Student: What is the target, and where does the binder sit?

Tutor: It is TusB, a sulfurtransferase complex subunit from a Candidatus Lokiarchaeota archaeon. The site is a largely hydrophobic helical surface with neighbouring strands and loops. All structures and outcomes here are computed, and none has been tested experimentally.

Student: The target sequence is: MNEKNTIVYLYGFSTRRDDLLESLIKILNEQIQQKVNTSIILIQDGVIGTSQKSKIPLALEKLIKLPITIYAIIPDMQARGIDSIDLRNNIKAIDYEDLVDILVASPKIVSWV

The starting minibinder is: SIKEKVERLIKVLDSASVDEKDHEELRIRAQELLSAVESGASAEEIREARSAFKAAVVSILRELLQSGDAKSISEFEDFLILSVKILPAVEQ

Folding the sequences together gives this model.
Amino acid sequence: MNEKNTIVYLYGFSTRRDDLLESLIKILNEQIQQKVNTSIILIQDGVIGTSQKSKIPLALEKLIKLPITIYAIIPDMQARGIDSIDLRNNIKAIDYEDLVDILVASPKIVSWV
Amino acid sequence: SIKEKVERLIKVLDSASVDEKDHEELRIRAQELLSAVESGASAEEIREARSAFKAAVVSILRELLQSGDAKSISEFEDFLILSVKILPAVEQ
């Protein structure tokens, strides 16, 4: 049986919108329980709060504790003054080429932008 | 089919607010990839065409994400989904 039961989320809304990100987290928790390989790519305002030097939004703190892979896009971090060296643990910095590679490898892509 | 996906991608691109140079580059690389697949080109030639197509996709993606315009963001999703579906279809 094909084990590529994988889904990638693109998240572009501000992480300071706790209600919206918490709604996604509920979906992610159900997918984790169903053993779906789940990852999320933070883009645009979704990179807010990913620096260790900033106060972490409540919902983002919950997100990084999930057993999922979390990426943040470097150009959007740079536009908001976030240095990759300061990224919180469990968040991986990626460029546009990495973004395309991740999306190509995933059989399902869901956009929250 | 890959031909239909390429045609849809070009239609999405025609309606998008992207630089003319990037638009033309993607069109060329998509047609080269399609031609290589349809003619039964070698695996190496298809890999090279796919790599060039991917580079053109990356350029458009960067442009659309940096624009911040609401219409460009909507076209970003359509473009992204179609591009991603073209890339793996070449490999199986």

What does the binder substitution Glu77→Ile do?

Tutor: Glu77, in binder helix 4, rests against the target's Ser111. The substitution is predicted to improve binding, and this design becomes the current lead. Ile77 meets target Val113, while the binder's Leu65 and Ile73 reach target Gln44. A hydrophobic side chain probably suits this nonpolar patch better than a charged one.

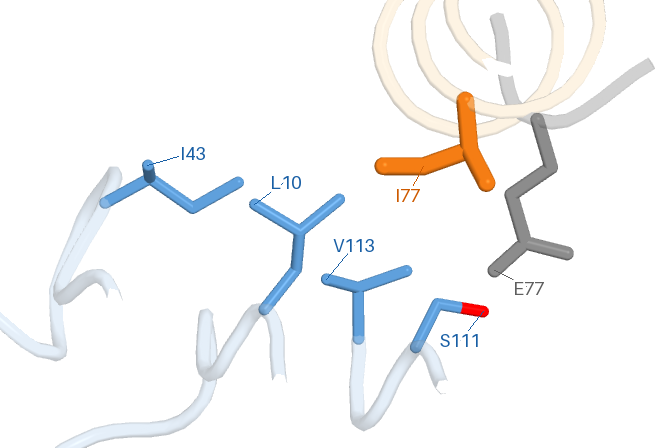
Glu77→Ile near target Leu10, Ile43, Ser111 and Val113, with the old side chain gray, the new one orange and target residues blue. In every panel, a dashed line is a polar contact in that particular model; some don't hold up in repeat predictions, and the text doesn't count them.

Student: And Leu80→Lys?

Tutor: Leu80 lies against target Leu103. Predicted binding is weaker. The binder shifts, and the lysine only grazes target Ile109, probably because its charge is poorly accommodated among hydrophobic residues.

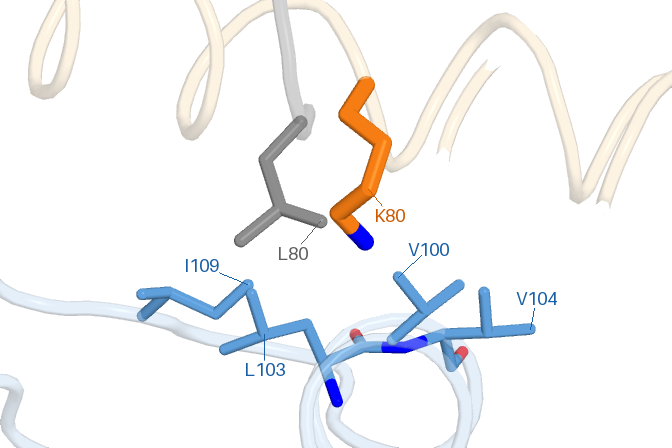
Leu80→Lys near target Leu103 and Ile109, with the old binder overlaid on the new pose.

Student: What about Val58→Ala + Leu61→Ala?

Tutor: In helix 3, Val58 contacts target Tyr96 and Glu97, while Leu61 brushes Tyr96 and Val100. The pair is predicted to impair binding. Ala58 keeps its partners, and Ala61 only skims Tyr96. The smaller side chains may bury less surface, though their effects can't be separated.

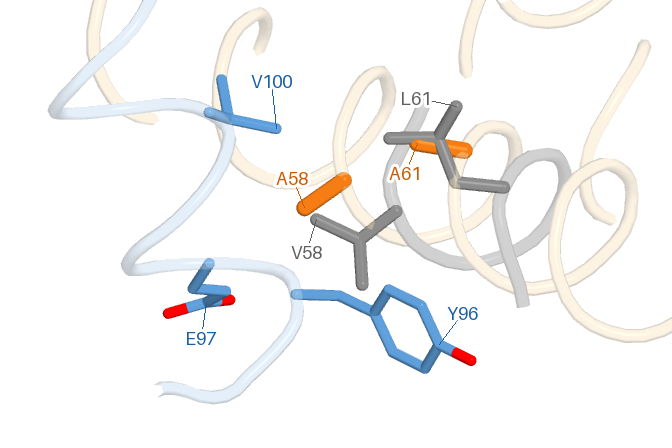
Val58→Ala + Leu61→Ala beside target Tyr96, Glu97 and Val100.

Student: How does Arg62→Glu + Ile73→Gln fare?

Tutor: Arg62 leans on target Tyr96, and Ile73 on target Gln44 and Val113. Predicted binding weakens. Glu62 still meets Tyr96, but Gln73 loses Val113 and hardly reaches Gln44. Either that lost packing or the new negative charge near an acidic surface could be responsible.

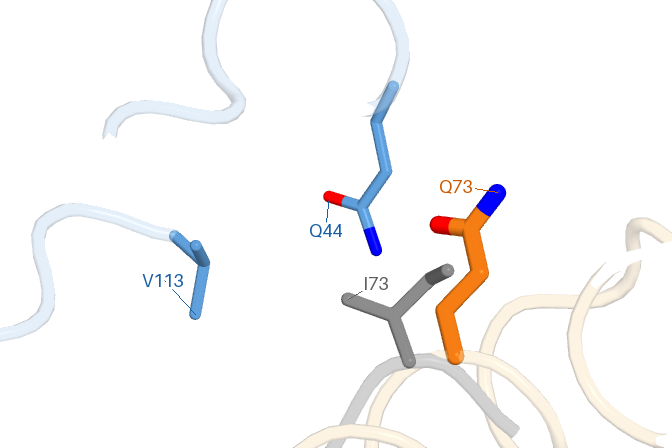
Ile73→Gln beside target Gln44 and Val113.

Student: What happens with Leu80→Phe?

Tutor: Leu80's partner is still target Leu103. This substitution is predicted to impair binding. Phe80 keeps that contact and other binder residues gain some, so the contacts don't explain the result. Since lysine also does worse, leucine's shape may matter alongside its hydrophobicity.

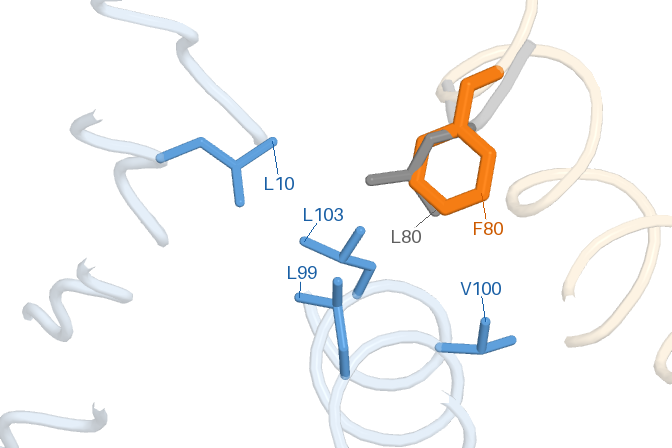
Leu80→Phe among target Leu10, Leu99, Val100 and Leu103.

Student: And Val58→Asn?

Tutor: Val58 sits against the target's Tyr96 and Glu97. Predicted binding is far weaker, and no reliable pose emerges. Burying a polar amide without hydrogen-bond partners may be costly, and asparagine is also a poor helix former.

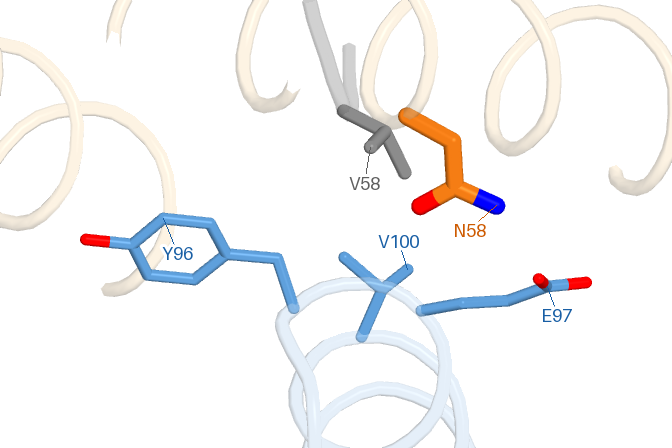
Val58→Asn with target Tyr96, Glu97 and Val100.

Student: What of Arg62→Val + Gly68→Gln + Leu87→Gln?

Tutor: Arg62 contacts target Tyr96, the loop residue Gly68 grazes target Gln44, and Leu87 covers target Val104. Together they are predicted to impair binding severely, leaving the binder's placement uncertain. Losing a flexible glycine or a hydrophobic contact might hurt, but no single cause is isolated.

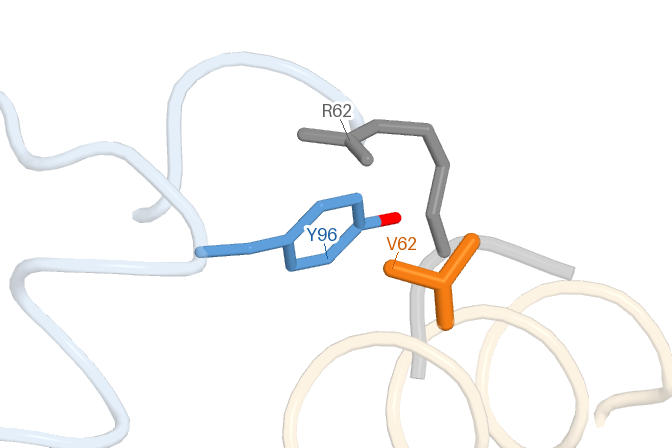
Arg62→Val with target Tyr96.

Student: How about Leu61→Met + Phe76→Leu?

Tutor: Both touch the target lightly, Leu61 at Tyr96 and Val100, and Phe76 at Ile43 and Leu99. Predicted binding is stronger, making this the current lead. Met61 nestles against target Tyr96, Leu99 and Val100, while Leu76 has no consistent contact. Flexible methionine may fill the space better, though the leucine could also contribute.

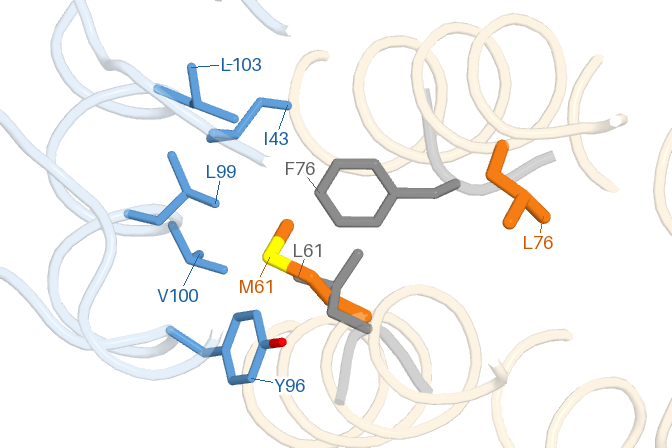
Leu61→Met + Phe76→Leu near target Ile43, Tyr96, Leu99 and Val100.

Student: What does Arg62→Lys + Gln66→Asn + Ile77→Leu do?

Tutor: Arg62 and Gln66 both meet target Tyr96, and Ile77 meets target Ile43 and Val113. Predicted binding is much weaker. Lys62 stays on Tyr96 and Asn66 hydrogen-bonds to it, but binder Met61 loses that ring, and Leu77 only brushes target Leu10 and Val113. Even conservative substitutions can apparently loosen the fit.

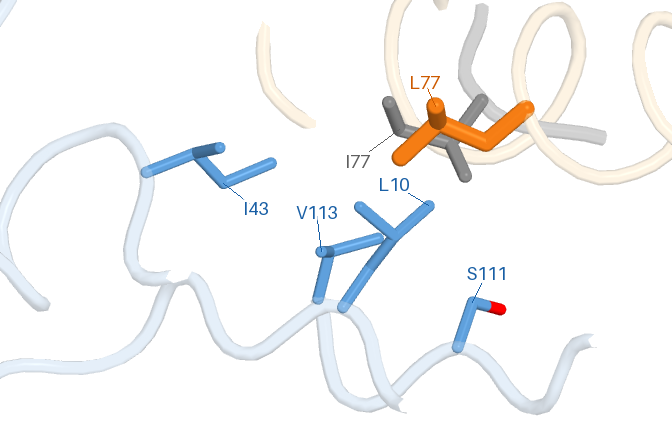
Ile77→Leu among target Leu10, Ile43, Ser111 and Val113.

Student: And Arg62→His + Leu65→His + Ile81→Leu?

Tutor: Arg62 and Leu65 lie against target Tyr96, and Ile81 against target Ile109. This design is predicted to improve binding greatly and becomes the current lead. Both histidines contact Tyr96, and His65 also meets target Pro75 and Asp76, hydrogen-bonding to Pro75's backbone. Leu81 makes only glancing contacts. A compact ring that both packs and hydrogen-bonds plausibly suits this polar edge, but the credit belongs to the combination.

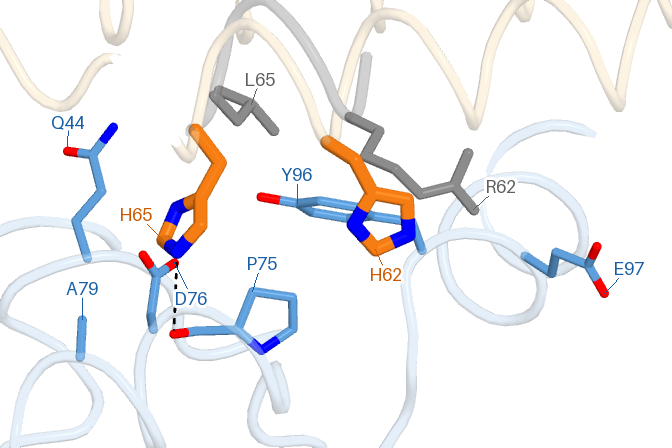
Leu65→His + Arg62→His near target Pro75, Asp76 and Tyr96.

Student: What about His65→Trp + Leu76→Phe + Leu81→Phe?

Tutor: His65 has the contacts just described, Leu76 skims target Tyr96, and Leu81 skims target Leu10, Ile109 and Ser111. Predicted binding falls sharply. Trp65 hydrogen-bonds to target Asp76 but loses Pro75, while Phe76 meets Tyr96 and Phe81 meets Leu10 and Ile109. The larger rings may crowd the interface, since the binder's Ile73, Leu80 and Val84 all lose contacts.

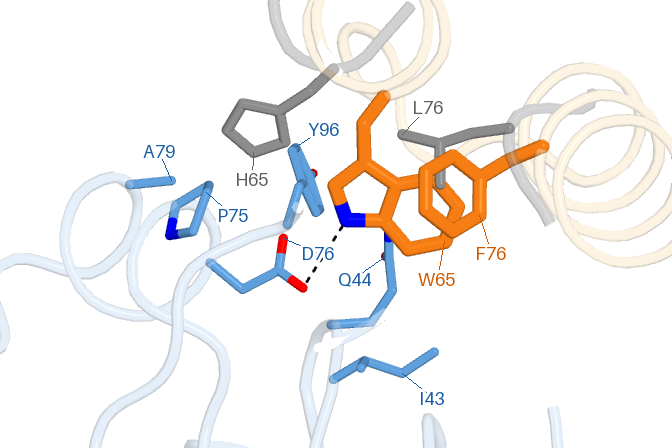
His65→Trp + Leu76→Phe near target Pro75, Asp76 and Tyr96.

Student: What happens with Arg50→Gln?

Tutor: Arg50 only just reaches target Val104. Predicted binding is essentially unchanged, so the current lead stays. Gln50 has no lasting contact, suggesting a peripheral position.

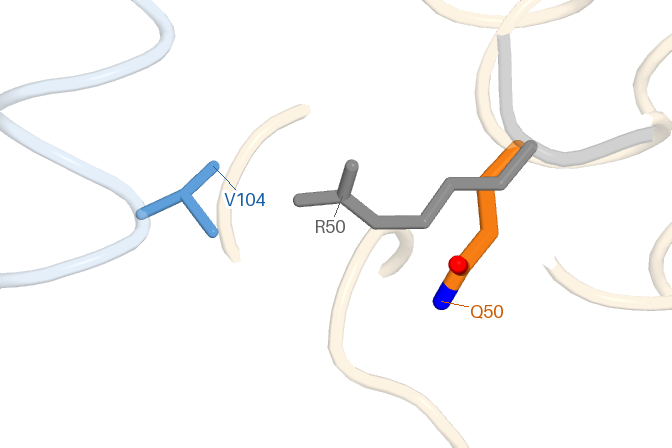
Arg50→Gln near target Val104.

Student: And Ile73→Arg?

Tutor: Ile73 rests on target Gln44. The substitution is predicted to improve binding and joins the current lead. Arg73 keeps that packing and hydrogen-bonds to Gln44 through its own backbone. Binder His65 gains a hydrogen bond to target Asp76, and binder Ile77 gains target Gln44 and Val113. The benefit may come from subtle reseating, since no salt bridge to the arginine appears.

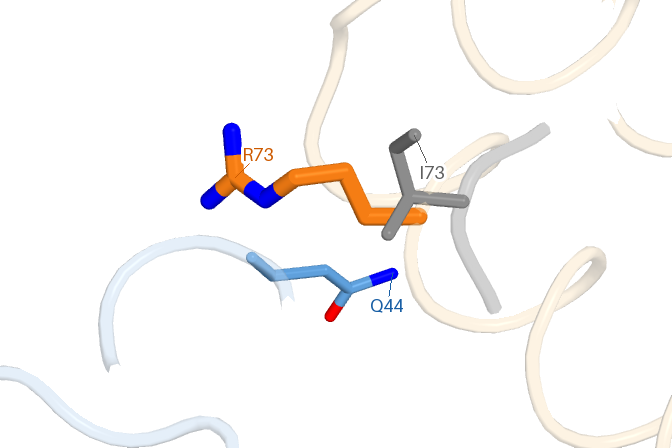
Ile73→Arg beside target Gln44.

Student: How does Lys54→Leu fare?

Tutor: Lys54 lies along target Glu97 and Val100 and forms a salt bridge with target Asp101. Predicted binding is far weaker. The pose moves, Leu54 merely grazes target Val100 and Leu103, and binder His65 loses packing against target Asp76 and Tyr96. The charge pair probably helps hold helix 3 in register.

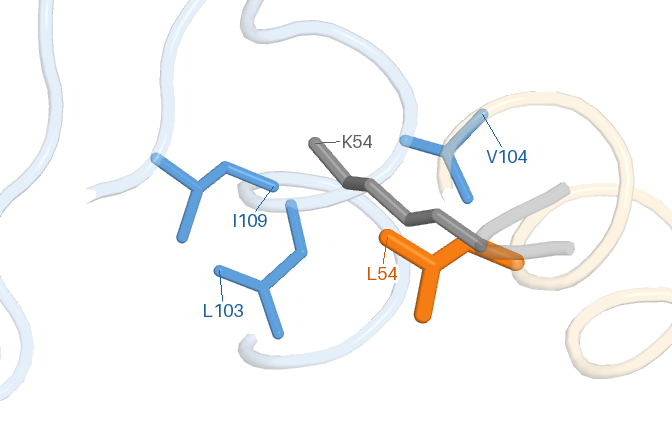
Lys54→Leu near target Leu103, Val104 and Ile109, with the old binder overlaid on the new pose.

Student: What of Ala70→Pro + Leu87→Met?

Tutor: Ala70 has no regular partner, and Leu87 covers target Val104. Predicted binding stays about level, and neither substitution is kept. Pro70 remains off the interface, while Met87 touches target Val100 as well as Val104. This spot seems to tolerate another flexible hydrophobic residue.

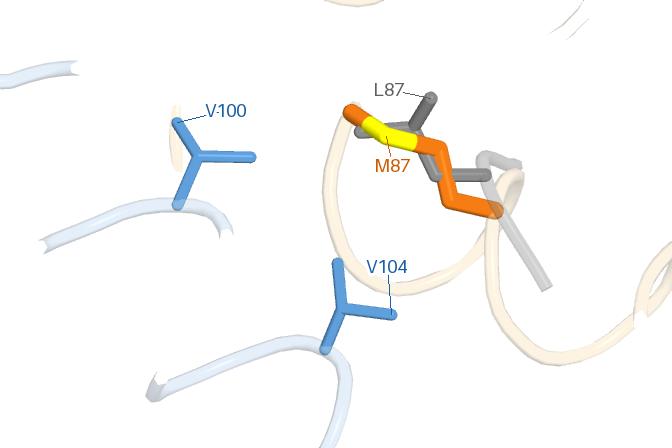
Leu87→Met beside target Val100 and Val104.

Student: And Ile77→Val + Val84→Ile + Pro88→Ser?

Tutor: Ile77 contacts target Ile43, Gln44 and Val113, Val84 contacts target Leu103 and Val104, and Pro88 brushes Val104. There is little change in predicted binding, so the current lead stands. Val77 loosens its contacts, Ile84 adds target Val100, and Ser88 still brushes Val104. The gain and loss may cancel.

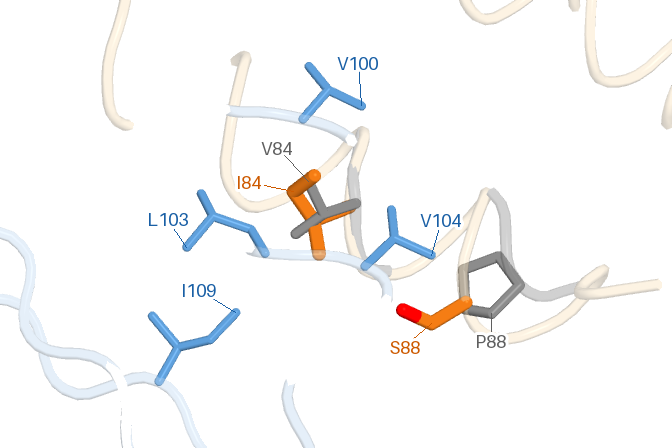
Val84→Ile + Pro88→Ser near target Val100, Leu103 and Val104.

Student: What does His65→Tyr do?

Tutor: His65 packs against target Pro75, Asp76 and Tyr96, hydrogen-bonding to Asp76 and Pro75's backbone. The substitution is predicted to impair binding greatly. Tyr65 keeps Pro75, including the hydrogen bond, and Tyr96, but loses Asp76. Binder Arg73 also parts from target Gln44. Like tryptophan, tyrosine may be too large to satisfy both polar partners.

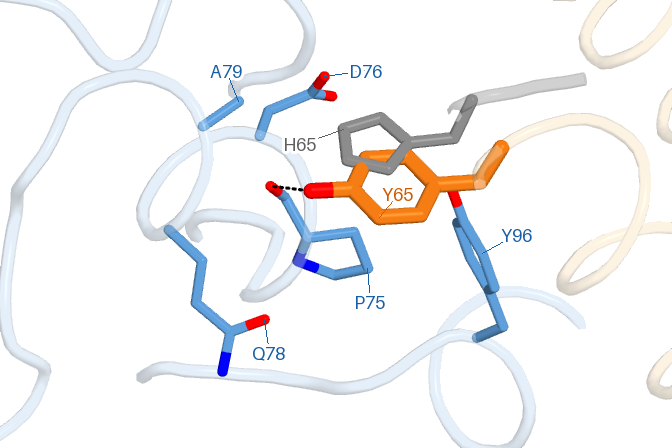
His65→Tyr among target Pro75, Asp76 and Tyr96.

Student: Which design is best overall?

Tutor: The one carrying Leu61→Met + Arg62→His + Leu65→His + Ile73→Arg + Phe76→Leu + Glu77→Ile + Ile81→Leu. Its predicted binding is far stronger than the starting design's, and its interface is modelled with confidence.

Its sequence is: SIKEKVERLIKVLDSASVDEKDHEELRIRAQELLSAVESGASAEEIREARSAFKAAVVSIMHELHQSGDAKSRSELIDFLLLSVKILPAVEQ

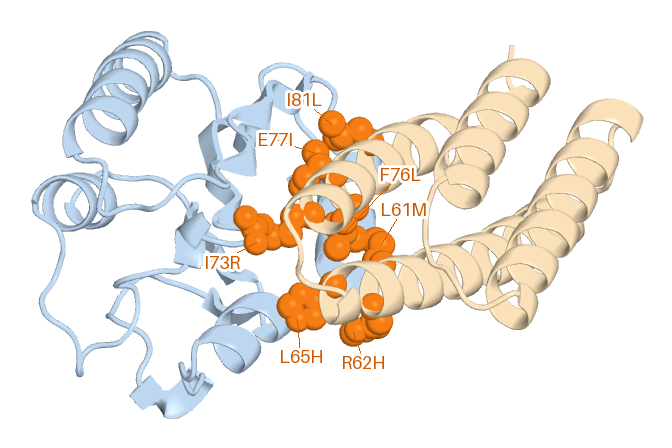
The final complex, with the target pale blue, the binder pale orange and side chains differing from the start as orange spheres.

Student: So what does this target want from a binder?

Tutor: The predictions favor hydrophobic packing flanked by well-placed polar contacts. On binder helix 3, they favor Lys54 pairing with target Asp101, and Val58, Met61 and His62 gathered around target Tyr96, though the last two are only tested in combinations. Position 65 does best with histidine, which hydrogen-bonds to both target Pro75 and Asp76.

On helix 4, they favor Arg73 against target Gln44 and Ile77 against target Ile43 and Val113. The binder's Leu80, Val84 and Leu87 provide aliphatic cover for target Leu99, Leu103 and Val104, with some latitude at 84 and 87.

They disfavor losing the salt bridge at binder position 54, putting asparagine at 58 or lysine at 80, and placing bulky aromatics at 65 or 80. Extra contacts alone do not guarantee stronger predicted binding.